Editing a nanobody against CopZ

The target is the copper chaperone CopZ from Veillonella.

Target sequence: MCKDCGCGEDNGVVTKVFTVPGMMCSNCKETVEDASLGLPGVLSAEVDLPEKTATVSFDPAKVSVETITTAIEKTGFEVASVADGVHKHSHGLMGTLKRLFK

Starting nanobody, numbered sequentially along the chain: QVQLVESGGSLVQPGGSLRLSCAASGRTDSLSNMGWFRQAPGKEREFVAAIIWSIDMPNYADSAKGRFTLSRDNTKNTVYLQMNSLKPDDTAVYYCAAARRGSGYRTLENPDYWGQGTQVTVSS

The predicted pose of the binder on its target:
């Protein structure tokens, strides 16, 4: 359930989760995040090192999954898969609180 | 600390071409992104083009696609903006800008370093 209020899904912002199994350290995290954020149309990019994922939110009119994948792979790490992400602010109490405190 | 110096701004006729240069000095190994913004009189500054430093991948605003080309000199910390088919609407001060690695969030919207700007005027 969530603060999904019937809004927020395809409002010109898409979120995808890229699995990048080769990422091992904080420098890898920064490199992948920086490459993704350097693309026009990318709104956010956050790497989760334990899960080996990069969660990227973007405007699909400005940038494609293929372009993001290419940028990540140019950093030296293979993208093994891409899955749909969720825009929910709900239930992730930590996520919601983090945004508020930021 | 990084310093950015632009050059190449000039007066050109519509349809003409111009090449801008931006040289970076200092701690350039700390850059994540480098490129160009512009600001016309009475308007807000807007993104033109930038290159992702670690992978040499250029990216363009819609207004620049097809007319402008961004490139980087492999042996220098210099980027170039080749501008072709210039129109009066391209008249602006062009600023070089760069972002640090690890800034985290939308570095194209909040660059860390700015040059002083170089004037481009396209006069009909």
């Amino acid at each position: 359930m969530c603060k999904d209020c019937g809004c927020g899904e395809d409002n010109g912002v898409v979120t995808k989760v890229f699995t990048v199994p080769g990422m091992m350290c904080s420098n890898c995290k920064e490199t992948v995040e920086d490459a993704s954020l350097g693309l026009p149309g990318v709104l956010s990019a956050e790497v989760d090192l334990p899960e080996k994922t990069a969660t990227v939110s973007f405007d699909p009119a400005k940038v494609s999954v293929e372009t993001i994948t290419t940028a990540i792979e140019k950093t030296g790490f293979e993208v093994a898969s891409v899955a749909d992400g969720v825009h929910k602010h709900s239930h992730g109490l930590m996520g919601t609180l983090k945004r508020l405190f930021k | 600390q990084v310093q950015l110096v632009e050059s190449g701004g000039s007066l050109v006729q519509p349809g003409g071409s111009l090449r801008l240069s931006c040289a970076a000095s200092g701690r350039t190994d700390s850059l994540s992104n480098m490129g160009w913004f512009r600001q016309a009189p009475g308007k807000e500054r807007e993104f033109v083009a930038a290159i992702i430093w670690s992978i040499d991948m250029p990216n363009y605003a819609d207004s620049a696609k097809g007319r402008f080309t961004l490139s980087r000199d492999n042996t220098k910390n210099t980027v170039y903006l080749q501008m072709n088919s210039l129109k009066p609407d391209d008249t602006a001060v062009y600023y070089c800008a760069a972002a640090r690695r690890g800034s985290g969030y939308r570095t194209l919207e909040n660059p860390d370093y700015w040059g002083q700007g170089t004037q481009v005027t396209v006069s009909s």

All structures and binding effects described here are computed, not measured.

Q: The binder's M57, in CDR2, rests on target A71. In CDR3, R106 grazes target L37 and L43, and L108 lies against G38 and P40. How does M57Q/R106K/L108N alter predicted recognition?

A: Recognition worsens sharply, and the mutant has no reliable pose. Polar amides probably suit these nonpolar contacts poorly, though no single edit can be blamed.

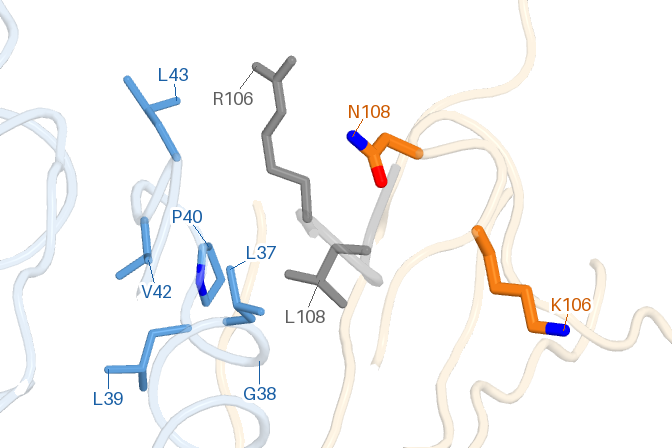
L108N and R106K overlaid near target L37 to P40 and L43, with old side chains gray, new ones orange and target residues blue. Here and below, any dashes link polar atoms that lie close in one sampled model; the description keeps to bonds found in a majority of the models.

Q: In CDR3, G102 hydrogen-bonds through its backbone to target D34, S103 brushes D34, and Y105 leans on target S44. Is G102H/S103H/Y105T a good idea for binding?

A: A bad idea: predicted binding drops, and the pose is uncertain. Two histidines may crowd the loop beside D34, or the tyrosine may be missed.

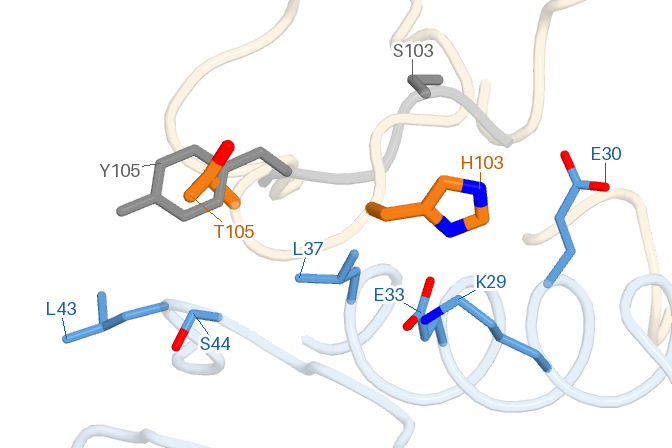
Y105T and S103H with target E30, E33, L37 and S44.

Q: Does Y105F, which removes just the hydroxyl from the binder residue against target S44, make a better binder?

A: No, a worse one is predicted, with no dependable pose. The hydroxyl seems to matter, although no hydrogen bond to the target explains why.

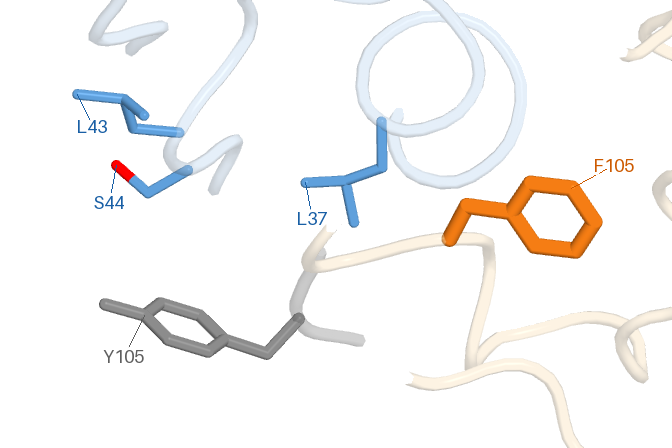
Y105F overlaid near target L37, L43 and S44.

Q: S32, in CDR1, touches target D34. I52, in CDR2, nestles against target A35, G38 and L39, and CDR3's T107 skims target L37. Is S32K/I52L/T107D neutral for binding?

A: No, it is predicted to be very detrimental, and the pose is unresolved. Leucine's different branching may fit badly, or either new charge may be hard to accommodate.

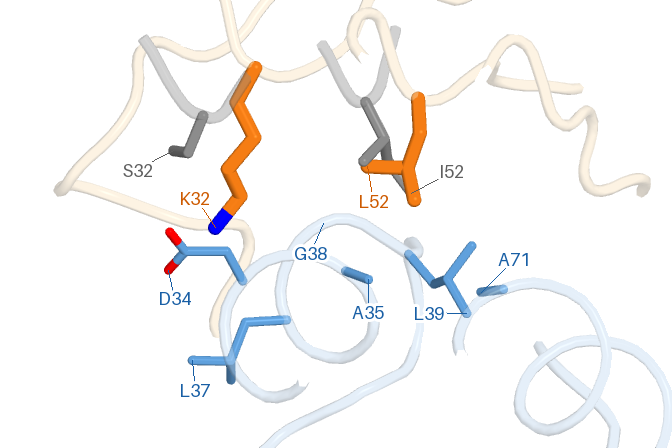
I52L and S32K with target D34, A35, G38 and L39.

Q: The binder's W53, in CDR2, makes no lasting contact with the target. Does W53L disrupt association?

A: No, predicted association is promoted, and this mutant replaces the starting design as the incumbent. L53 makes no lasting contact either, and binder R101 loses a hydrogen bond to target T31. The contacts do not explain the gain; perhaps a smaller side chain lets the loops settle differently.

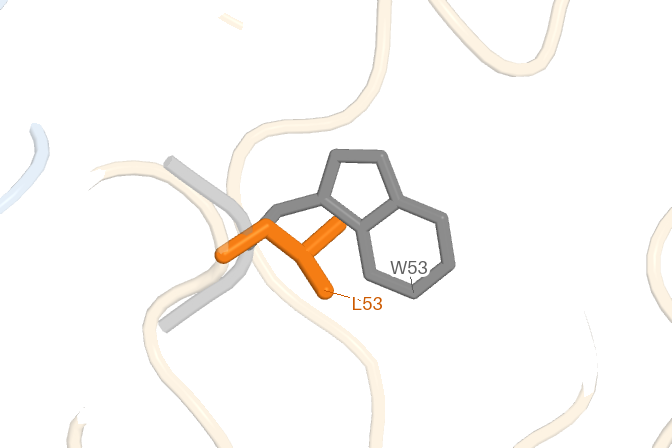
W53L in overlay, with no target residue near enough to draw.

Q: CDR2's N59 sits against target P40, T107 skims target L37, and L108 covers target G38 and P40. How does N59D/T107V/L108T alter predicted recognition?

A: It falls far below the incumbent's, with no credible pose. A charge beside proline and a shorter, more polar residue at 108 could both weaken nonpolar packing.

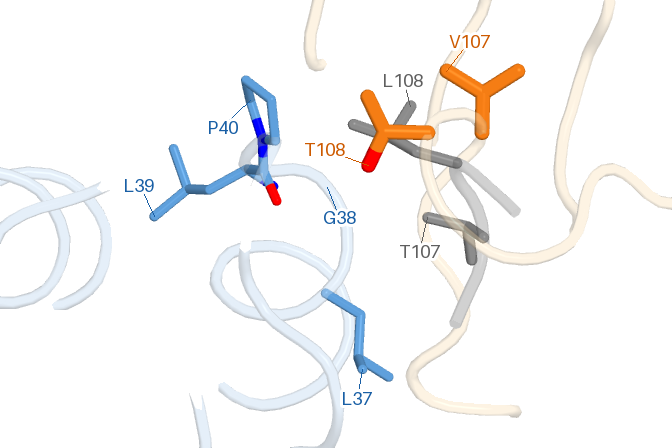
L108T and T107V overlaid near target L37 to P40.

Q: The binder's S32 touches target D34, while CDR3's A99 and R100 have no persistent target contact. S32A/A99S/R100E: good idea or bad?

A: A good idea: predicted affinity rises greatly, and the new incumbent carries these edits along with W53L. A32 still touches D34, and S99 and E100 still lack persistent contact. Further along CDR3, L108 gains a backbone-to-backbone hydrogen bond with target L37, and E109 bonds to the backbone of target G41. The edits may seat the loop better, but their individual shares are unknown.

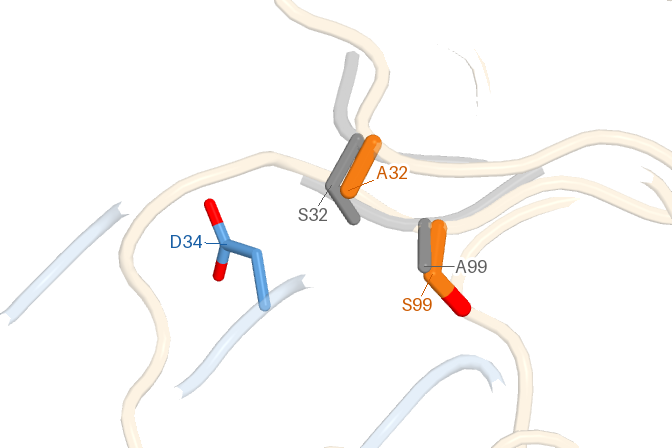
S32A and A99S with target D34.

Q: CDR2's I55 packs against A71, K74 and T75 on a target helix, while G102 bonds to target D34 and S103 brushes it. Does I55W/G102R/S103Q make a better binder?

A: No, a far worse one is predicted, without a trustworthy pose. All three side chains grow, so crowding may outweigh any attraction between arginine and the acidic D34.

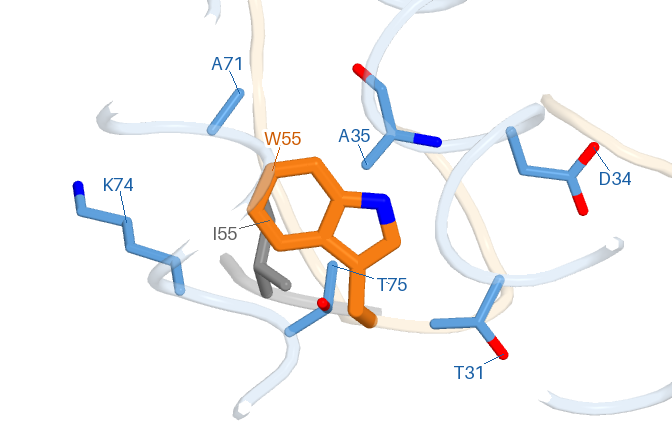
I55W with target A35, A71, K74 and T75.

Q: CDR1's N33 lightly touches target G38. G102 bonds to target D34, and CDR3's G104 grazes target E33, L37 and A45. Is N33Y/G102K/G104L neutral?

A: No, predicted binding suffers greatly, and no clear pose emerges. Glycines permit tight turns and close approach, which larger residues may prevent.

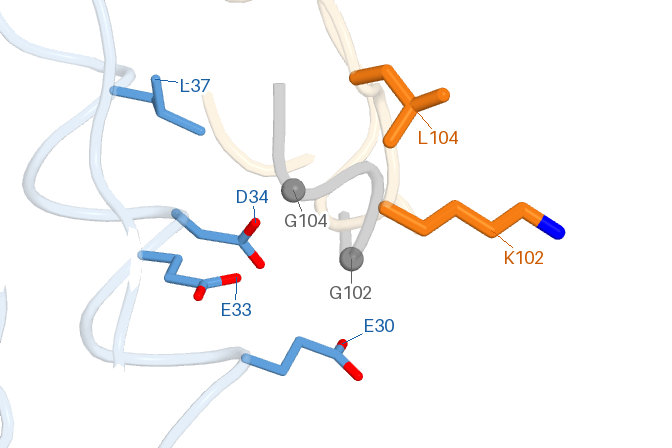
G104L and G102K overlaid near target E30, E33, D34 and L37.

Q: I52 sits on target A35, G38 and L39, and S103 brushes D34. L108 spans target G38 to P40 and bonds to L37's backbone. Does I52V/S103N/L108R disrupt association?

A: Yes, severely in the prediction, leaving the pose undetermined. Arginine may bring an unpaired charge to a nonpolar patch just as valine reduces the packing there.

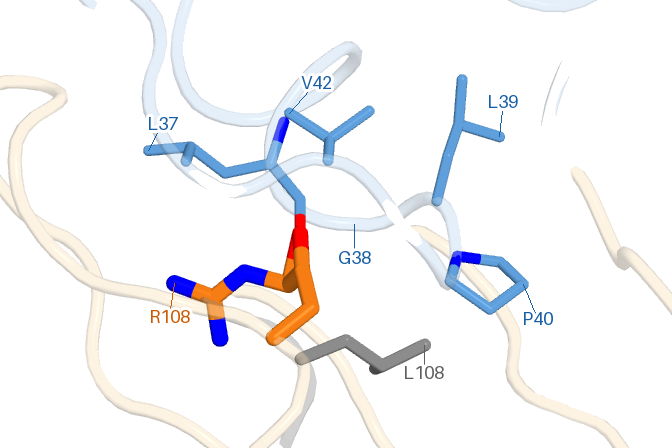
L108R with target L37 to P40 and V42.

Q: How does I52E/G102Y/G104W alter recognition, with I52 on target A35, G38 and L39, G102 bonded to D34, and G104 grazing E33, L37 and A45?

A: Predicted recognition worsens greatly, and the mutant cannot be placed reliably. Burying glutamate is probably costly, as is fitting two aromatic side chains into a glycine-rich turn.

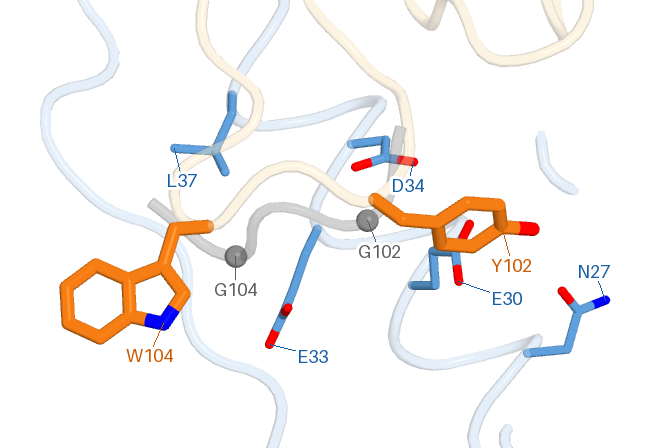
G104W and G102Y overlaid near target E30, E33, D34 and L37.

Q: The binder's A32 touches target D34, M57 rests on target A71 and K74, and S99 has no regular contact. Is A32S/M57I/S99W a good idea?

A: A bad one: predicted affinity drops steeply, and the pose is in doubt. Isoleucine lacks methionine's flexible reach, and tryptophan may distort CDR3's base. With these alongside it, the return to serine at 32 cannot be judged separately.

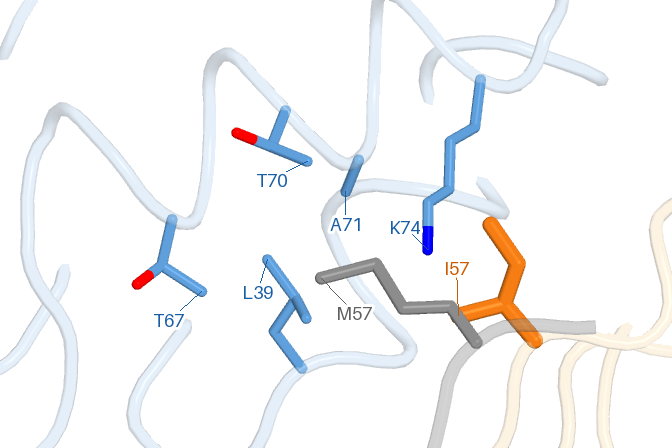
M57I with target T70, A71 and K74.

Q: Does I52N, alone at the binder position against target A35, G38 and L39, make a better binder?

A: No, a much worse one is predicted, with no convincing pose. Asparagine is not much smaller than isoleucine but is polar, which suggests that this patch needs hydrophobic cover.

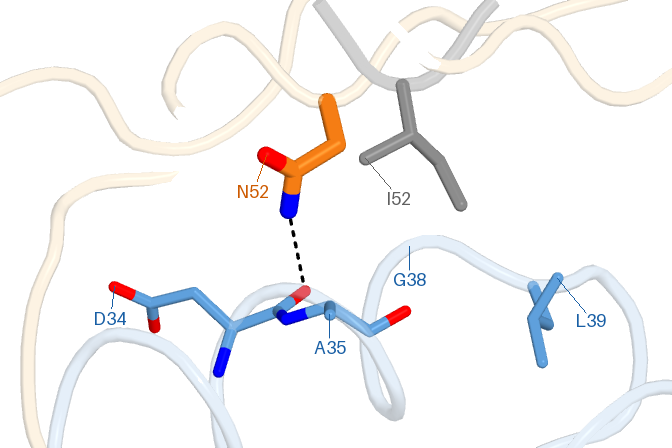
I52N with target D34, A35, G38 and L39.

Q: A32 touches target D34, S103 brushes it, and I52 covers target A35, G38 and L39. Is A32I/I52V/S103A neutral?

A: No, it is strongly detrimental in the prediction. I32 reaches target L37 as well as D34, V52 keeps the same partners, and A103 loses contact. Binder N33, M57 and R101 gain packing on target G38, T70 and E30, respectively. However, G102 and L108 lose their backbone hydrogen bonds, and L108 leaves G38. The added packing apparently cannot make up for those losses.

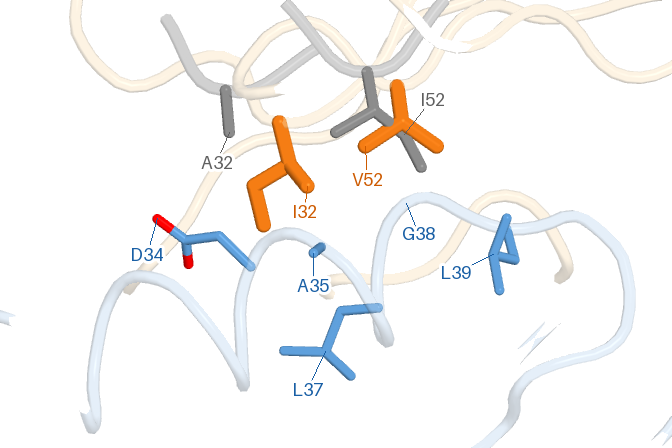
I52V and A32I with target D34, A35 and L37 to L39.

Q: In the incumbent, Y105 only grazes target L37. Does Y105L disrupt association?

A: Yes, predicted association is greatly weakened, even though L105 packs against target S44. The contacts do not account for this. As with Y105F, the hydroxyl is gone, so tyrosine may help shape the binder's own loop.

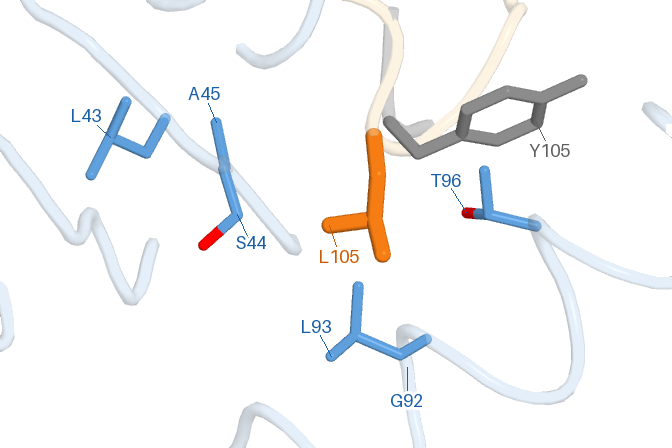
Y105L in overlay near target L43, S44 and A45.

Q: I52 covers target A35, G38 and L39, Y105 grazes L37, and L108 bonds to L37 while spanning G38 to P40. How does I52V/Y105N/L108I alter predicted recognition?

A: It worsens greatly. V52 now meets target D34 and A35, N105 has no stable contact, and I108 keeps the backbone bond but loses target L39. Binder M57 gains target A35, N59 bonds to G38's backbone, and R101 forms a salt bridge with D34. Meanwhile, A32 and G102 lose their hold on D34, and I55 leaves target A71. The binder seems to shift into a poorer fit.

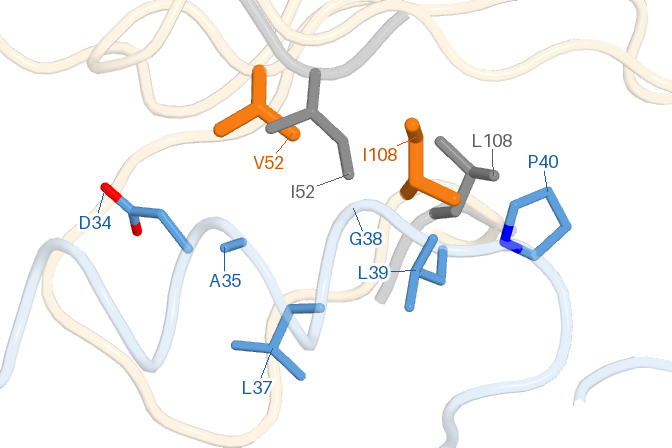
L108I and I52V with target D34, A35 and L37 to P40.

Q: N59 sits against target P40, S103 brushes D34, and L108 bonds to L37 while covering G38 to P40. N59V/S103L/L108I: good idea or bad?

A: Bad: predicted binding drops a long way, and the pose is unreliable. Extra hydrophobicity is evidently not enough, perhaps because these branched shapes fit poorly.

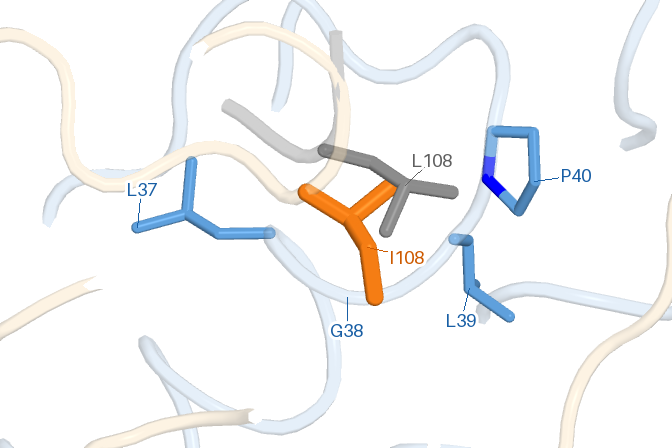
L108I with target L37 to P40.

The best design overall is S32A/W53L/A99S/R100E, predicted to bind far better than the starting nanobody, with a confidently modelled interface.

Final sequence: QVQLVESGGSLVQPGGSLRLSCAASGRTDSLANMGWFRQAPGKEREFVAAIILSIDMPNYADSAKGRFTLSRDNTKNTVYLQMNSLKPDDTAVYYCAASERGSGYRTLENPDYWGQGTQVTVSS

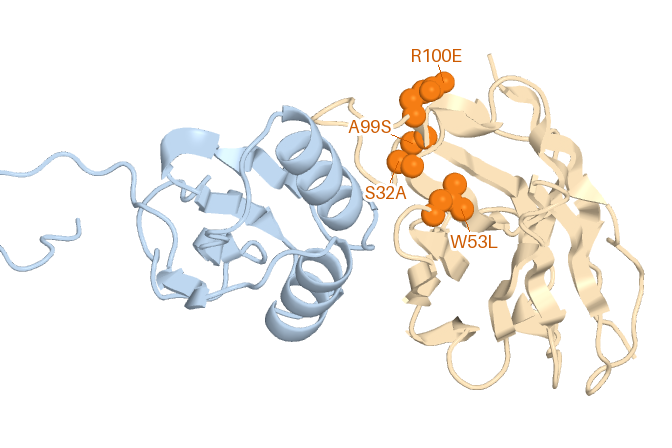
The final complex, with the target pale blue, the binder pale orange and side chains that differ from the start as orange spheres.

The predictions favor hydrophobic cover for the target's helix end and following loop, from A35 to P40. Binder I52 and L108 provide it, with framework F47 and N59 against P40. I55 and M57 cover the other target helix around A71 and K74, and T107 meets target L43. The favored polar anchors are binder G102's backbone to target D34, L108's backbone to L37's, E109 to G41's backbone, and a salt bridge from R101 to E30.

The predictions also favor keeping tyrosine at binder position 105, leucine at 53, and the combination A32, S99 and E100, so residues with little direct contact deserve attention. They argue against polarity at 52 and, less certainly because those edits came in groups, against replacing L108, adding bulk at 102 to 104, or trading backbone hydrogen bonds for extra packing.